# Mutating a minibinder against a bacterial CENP-V/GFA domain-containing protein

The target was a bacterial CENP-V/GFA domain-containing protein.

Target sequence: MSYSCQCPCGTTRYQIHGEPILRFYCHCTICQQQYQAPYVDVSLFKLSDVDWPEGQEITYSRFKRFGAVDRGRCPACDKPILSKMGKGDKAFAFLAARNCVNAGDLPPADMHVFYGTRTADVEDDLPKYNNVFSSRYAFIKRMMAGS

Starting minibinder: QEFSSSDSSIIAIAVALMKEFLKRMKERGNDGYDEMKEIIEELIKSGNPDVILFALDLFADDDFDQ

Structure prediction before any mutation:
Amino acid sequence: MSYSCQCPCGTTRYQIHGEPILRFYCHCTICQQQYQAPYVDVSLFKLSDVDWPEGQEITYSRFKRFGAVDRGRCPACDKPILSKMGKGDKAFAFLAARNCVNAGDLPPADMHVFYGTRTADVEDDLPKYNNVFSSRYAFIKRMMAGS
Amino acid sequence: QEFSSSDSSIIAIAVALMKEFLKRMKERGNDGYDEMKEIIEELIKSGNPDVILFALDLFADDDFDQ
């Protein structure tokens, strides 16, 4: 499966070839601030599945000094476009569904994470993990089940 | 399940860092120590380098300040 990805202004573009490892709704305060939304629909991919155009450059930054997630922004519109975690060929990519043109082709979401900082209840039957420890447990458990 | 020499070295470092994380959790009395210990032990037993490195990166994330 191929996913067509872009910033809201369309200047920064890329493809992802493959399926997401998992998809989740993130209610953490960083996602709320970065995306100006109550929560964000996010899919995790291997970074090696990201087909980034040659010569296209963007600036990545960490939200906090000791954060693990490098957050990329489009140089034209200054909006989020892709986040990365890890190094080299073992790294991972986080895609927000709003940056995916064909988001309807993504598999169903698996869970809500960091739900303790939600701005409102979400009424669905997905598992909801409130704090940092239960959310990380849920990520890891699903990673082991998918491998 | 043979790993390359560089993969084996990276995994050993990751395992040591995860064990140090557990030690600090125990010393500080953090909630969820027993669950985190269980999942880290399962990760090490699995021998899956991709999942182990994912977990290490996830533990390094600064969402703890939230």

All structures and binding effects described here are computed predictions, not experimental observations.

1. With D62E in the binder, the predicted grip on the target neither tightened nor loosened. D62, in the loop after helix 3, had rested against target K64, whereas the glutamate, one carbon longer, found no steady partner. That contact seemed to count for little here, and the starting design remained the template.

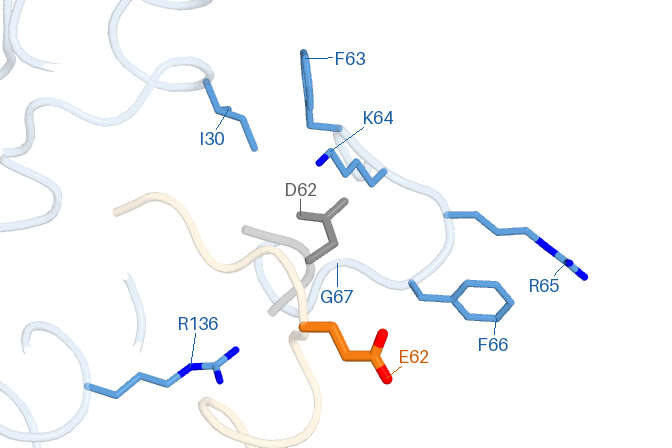
D62E near target K64, F66 and G67, with the old side chain in gray, the new one in orange and target residues in blue. Each close-up shows one of several predicted models, with close polar atoms joined by dashes; a bond that most other predictions lack is treated as absent in the text.

2. Given L53S+F59K, predicted binding dropped. Both positions lie in helix 3, where L53 had leaned on target K90 and F59 on target I140. The design could not be placed reliably on the target, so its new contacts were unknown. Trading two hydrophobic side chains for polar ones plausibly weakened the packing, though their shares could not be separated. Neither was kept.

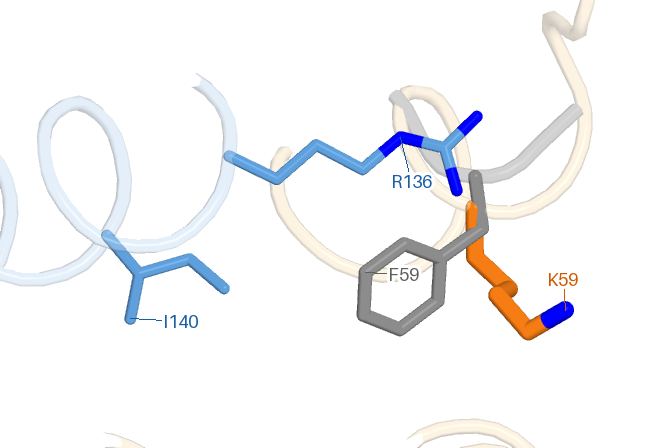
F59K beside target R136 and I140.

3. For predicted binding, F64M was neutral. In the binder's C-terminal loop, F64 had touched target V132; the methionine lay against target F114 instead, and binder N30 picked up target F133. A flexible hydrophobic side chain apparently traded one modest contact for another. The template was unchanged.

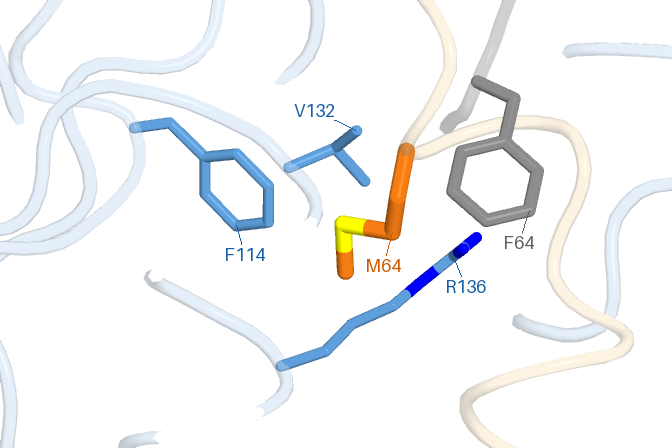
F64M among target F114, V132 and R136, with the old binder laid onto the new pose.

4. The E42Q+F59P design had a looser predicted grip and was set aside. E42, in helix 2, had only grazed target M144, while F59 had covered target I140. No dependable pose emerged. Proline seemed the likelier culprit, since it removes the ring and lacks the backbone NH that a helix uses for hydrogen bonding, but it was not tested alone.

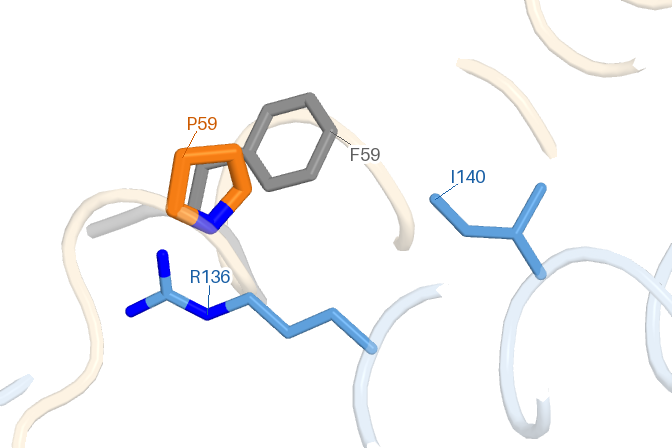
F59P next to target R136 and I140.

5. With F54S+F64A, modelled binding fell, and the binder's placement became uncertain. F54, in helix 3, had nestled among target L44, M85, F92, F139 and M143, and loop residue F64 had met target V132. A small, polar serine would leave that hydrophobic pocket largely empty, a reasonable explanation even though the second ring was removed with it. The template stayed.

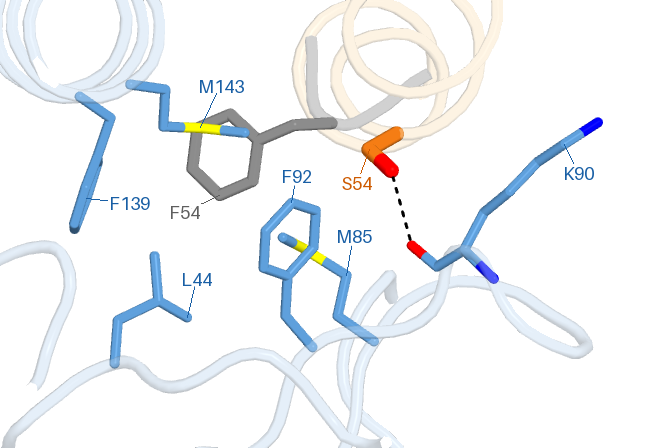
F54S amid target L44, M85, F92, F139 and M143.

6. For computed binding, L58T+F59K was detrimental and was discarded. In helix 3, L58 had packed against target R136 and F139, with its backbone hydrogen-bonded to R136, and F59 had lain on target I140. The model settled on no clear arrangement. Threonine is shorter and less suited to a helix, and lysine would bring positive charge near target R136; either could have contributed.

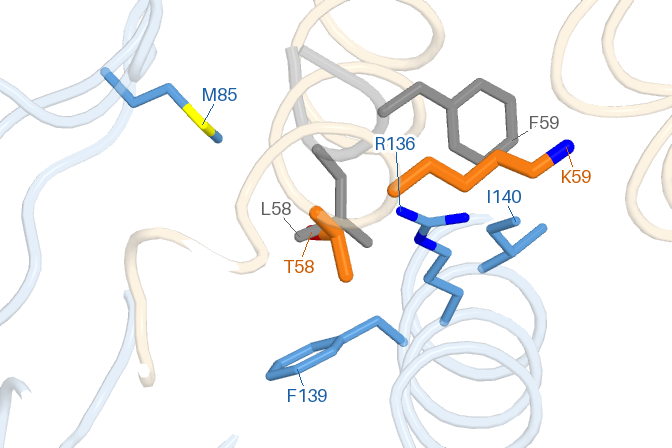
L58T+F59K facing target M85, R136, F139 and I140.

7. The predicted grip of the M25L+A60W design matched the template's, and it was not adopted. In helix 1, leucine lay against target F133 just as methionine had, a conservative hydrophobic exchange. In helix 3, tryptophan only brushed target F66, as alanine had, so the extra bulk found little to pack against.

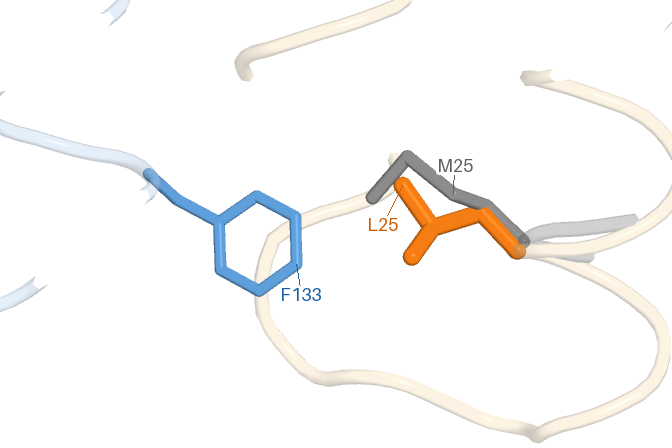
M25L beside target F133.

8. Given M25Q+L43Y, predicted binding declined, and no trustworthy pose was found. M25 had contacted target F133, and L43, in helix 2, had sat against target I140 and M144. Glutamine is a more polar partner for a phenyl ring than methionine or leucine, and tyrosine may have been too large for the leucine's space. Both were dropped without either being singled out.

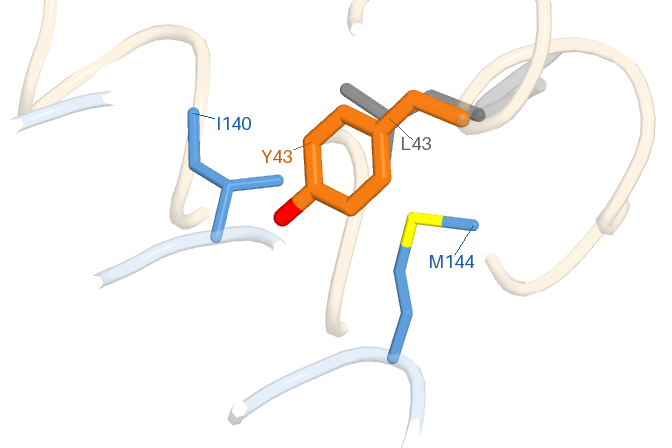
L43Y next to target I140 and M144.

9. For modelled binding, L58Y+D62K was detrimental, leaving the template as it was. L58 had fitted against target R136 and F139, and D62 against target K64; the new design's position was too uncertain to give contacts. Tyrosine might have crowded the site, and lysine would set like charges together. With both a smaller and a larger replacement now in weaker designs, leucine looked well matched to position 58, although neither had been tried alone.

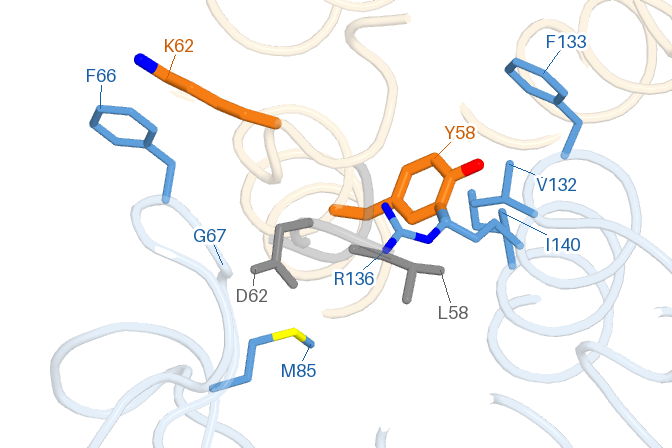
L58Y+D62K near target F66, G67, M85, R136 and I140.

10. With D57Y+F64V, the predicted grip was about the same. In helix 3, D57 had touched only target M85, while the tyrosine spread over target M85, G86 and F92. V64 met target F114 in place of V132. Elsewhere, binder F21 reached target F133, and binder D50 formed a salt bridge with target K46. The added contacts brought no net gain, perhaps because the two mutations offset each other, and the template was retained.

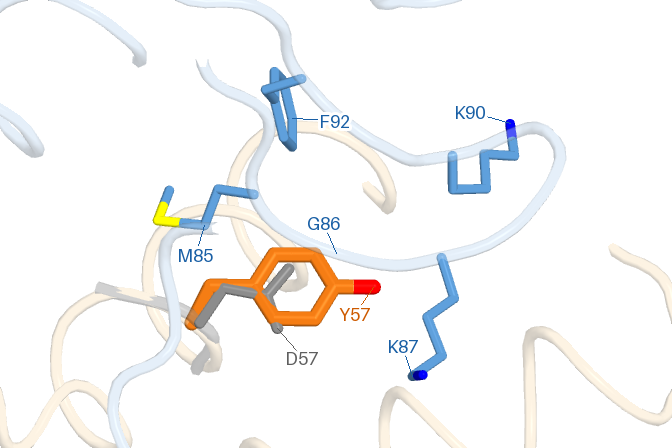
D57Y alongside target M85, G86 and F92.

11. Given F21E+E35K, predicted binding rose, and this design became the template. F21, in helix 1, had lacked a steady target contact; the glutamate just reached target F133 and R136, whose positive charge may have suited it. In helix 2, E35 had skimmed target Y137, whereas lysine packed against the ring, as its long aliphatic stem allows. Binder N30 also gained target F133, binder M36 gained target R136, and the backbone of binder D62 hydrogen-bonded to target K64. The benefit could not be assigned to either mutation alone.

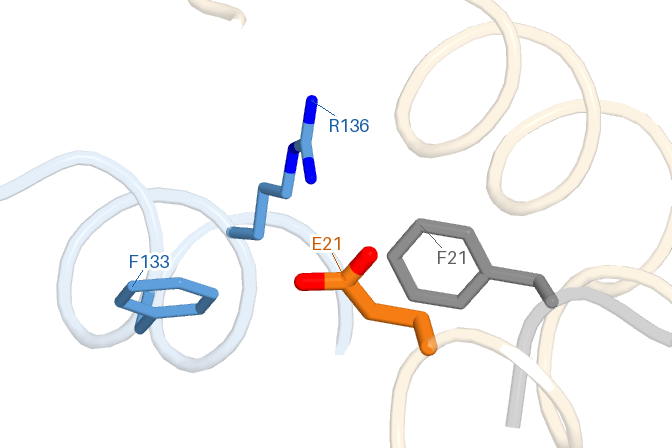
F21E close to target F133 and R136.

12. For predicted binding, L53Y+A55G was strongly detrimental and was not kept. In helix 3, L53 had rested on target K90 and A55 on target I140. The model could not dock the design with confidence. Glycine would remove the methyl group facing I140 and could destabilize the helix beside F54, while tyrosine may have fitted poorly against K90.

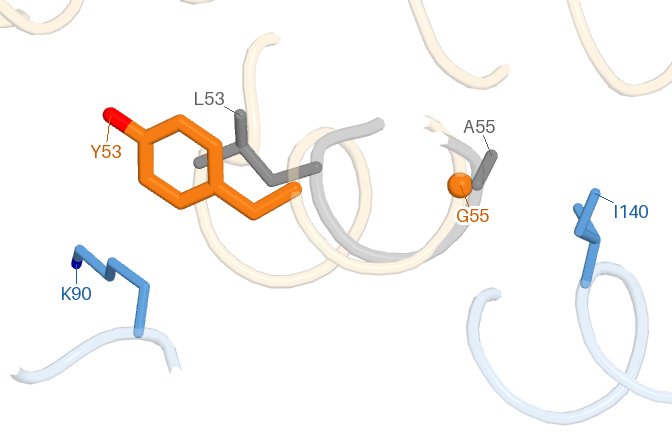
L53Y+A55G opposite target K90 and I140.

13. With E21Q+E42F, the computed grip loosened sharply, and the pose became unreliable. E21 had made glancing contact with target F133 and R136, and E42 had by now packed against target M144. Both mutations removed a negative charge facing a target helix that carries R136 and K141, which may have mattered, as may the phenyl ring's bulk. The template stood.

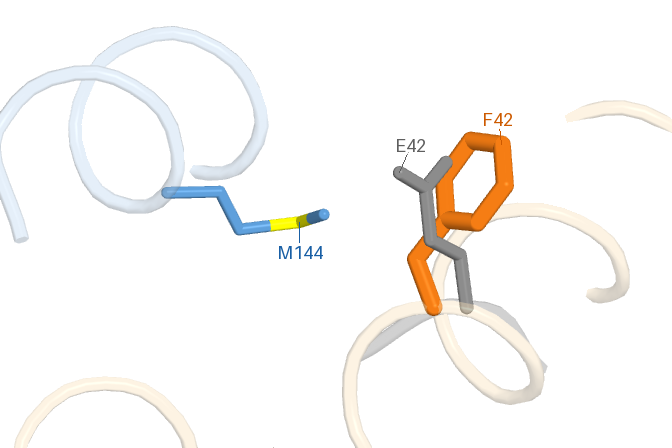
E42F beside target M144.

14. Given I39L, predicted binding increased, and the mutation joined the template. Isoleucine and leucine at this helix 2 position touched the same target residues, Y137, I140, K141 and M144, so the contacts did not explain the gain. Leucine branches farther from the backbone and favors helices more, so a better fit or a steadier helix was plausible.

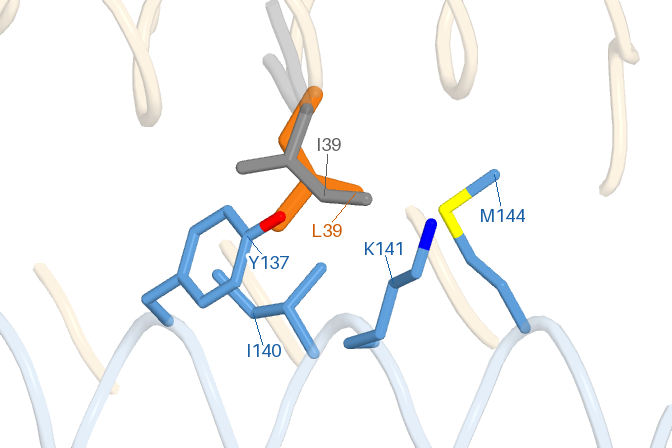
I39L against target Y137, I140, K141 and M144.

15. For predicted binding, F64M on this template was detrimental and was rejected. Binder F64 now lay among target C28, I30, F114 and V132, and methionine retained only F114. The binder's loop lost backbone-mediated hydrogen bonds from D61, D62 and D63 to target R136, F66 and K64, respectively, although binder D65 gained a salt bridge with target R136. The same mutation had been neutral in design 3, probably because the ring then had less packing to lose.

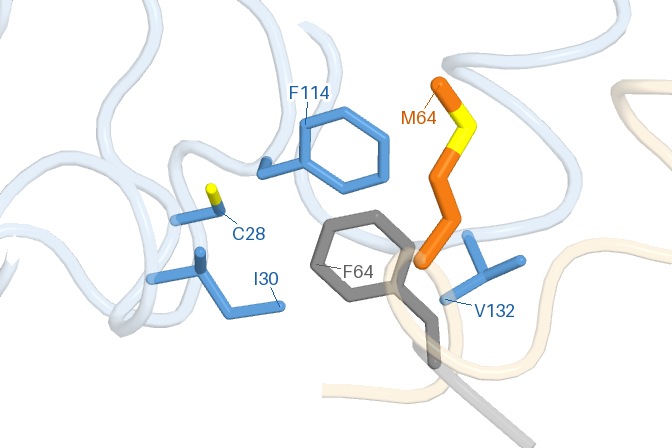
F64M among target C28, I30, F114 and V132.

16. The V51A+F64L design had a looser modelled grip, so the template stayed. In helix 3, alanine still touched target M143 and M144, though with less side chain than valine. L64 kept target C28 and F114 but gave up I30 and V132, and the backbone hydrogen bond between binder D62 and target F66 disappeared. Binder D50 switched its salt bridge from target K90 to K46, and binder E42 formed one with target K141. These pairings apparently did not offset the thinner hydrophobic packing.

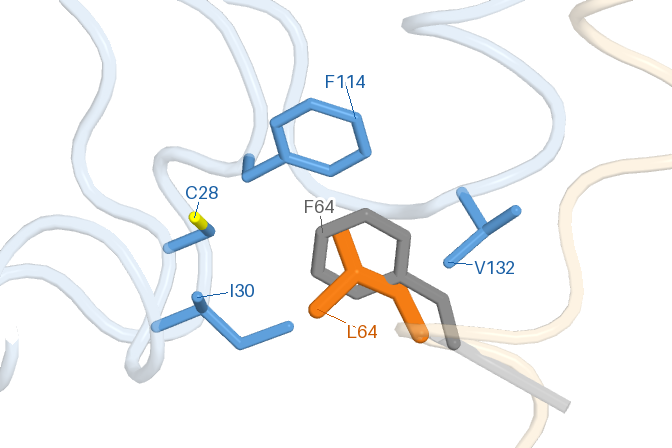
F64L among target C28, I30, F114 and V132.

17. Given F54Y, predicted binding dropped steeply, no credible pose remained, and the mutation was discarded. The only addition was a hydroxyl on the ring enclosed by target L44, M85, F92, F139 and M143. The pocket probably offered it neither room nor a hydrogen-bonding partner. Together with the serine in design 5, this suggested a need for a large, wholly nonpolar side chain.

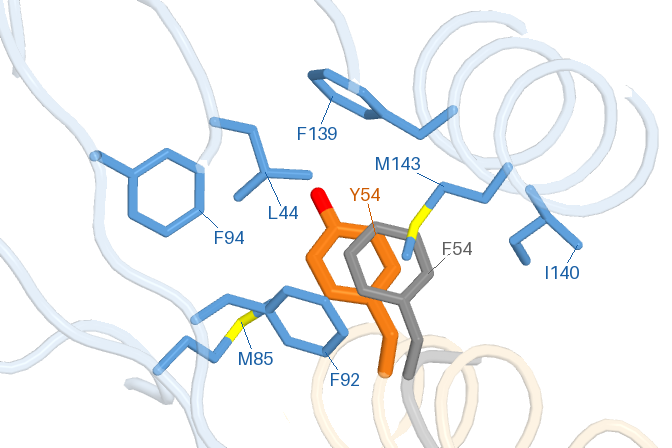
F54Y amid target L44, M85, F92, F139 and M143.

18. For predicted binding, G32Y+D57L was beneficial, and both were carried forward. G32, in helix 2, had made no steady contact, whereas tyrosine packed against target S134 and Y137. L57 kept the aspartate's contact with target M85 and added G86, putting a nonpolar side chain beside the methionine. The backbone hydrogen bond between binder D62 and target F66 was lost. Either mutation could have supplied the gain, especially as broader contact at position 57 had not sufficed in design 10.

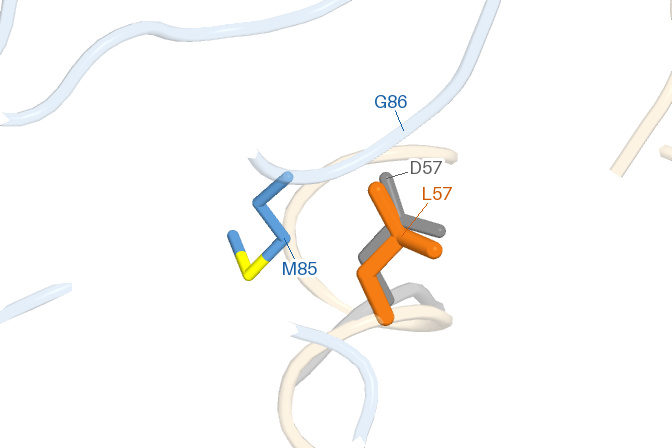
D57L beside target M85 and G86.

Design 18 was the best of the run. It carried F21E+G32Y+E35K+I39L+D57L, and had a confidently modelled interface and much better predicted binding than the starting design.

Final minibinder: QEFSSSDSSIIAIAVALMKEELKRMKERGNDYYDKMKELIEELIKSGNPDVILFALLLFADDDFDQ

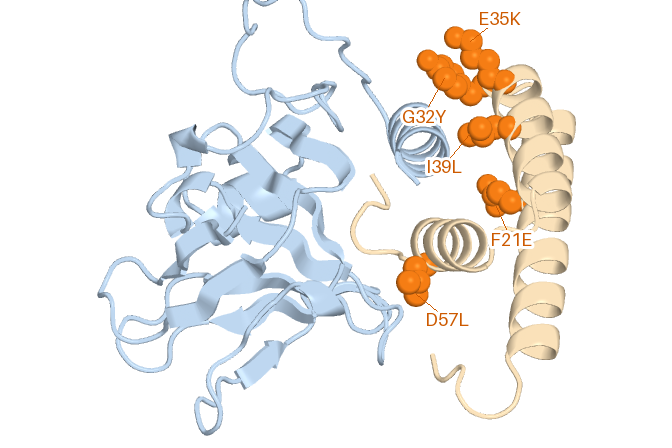
The whole final complex, with the target in pale blue, the binder in pale orange and side chains differing from the start as orange spheres.

For this target, the predictions favored a hydrophobic helix 3 anchored by phenylalanine at binder position 54, in the pocket of target L44, M85, F92, F139 and M143. Around it they favored V51, A55, L58 and F59 against the target helix from R136 to M144, and L57 beside target M85. Along that same target helix, they preferred leucine to isoleucine at binder position 39, with L43 nearby. Tyrosine at 32 and lysine at 35 suited target Y137, and methionine or leucine at 25 suited target F133. Except at 39 and 54, these preferences came from paired mutations and were less certain.

In the binder's loop, the predictions favored phenylalanine at 64 once it had settled against target C28, F114 and V132. Acidic residues suited the surroundings, with binder D50 paired to target K90, binder D63 to target R71, and glutamates retained at binder positions 21 and 42. The predictions argued against a hydroxyl at 54 or a smaller side chain at a well-seated 64 and, more tentatively, against glycine or proline in helix 3, polar replacements at 58 and 59, and tyrosine at 43, 53 or 58.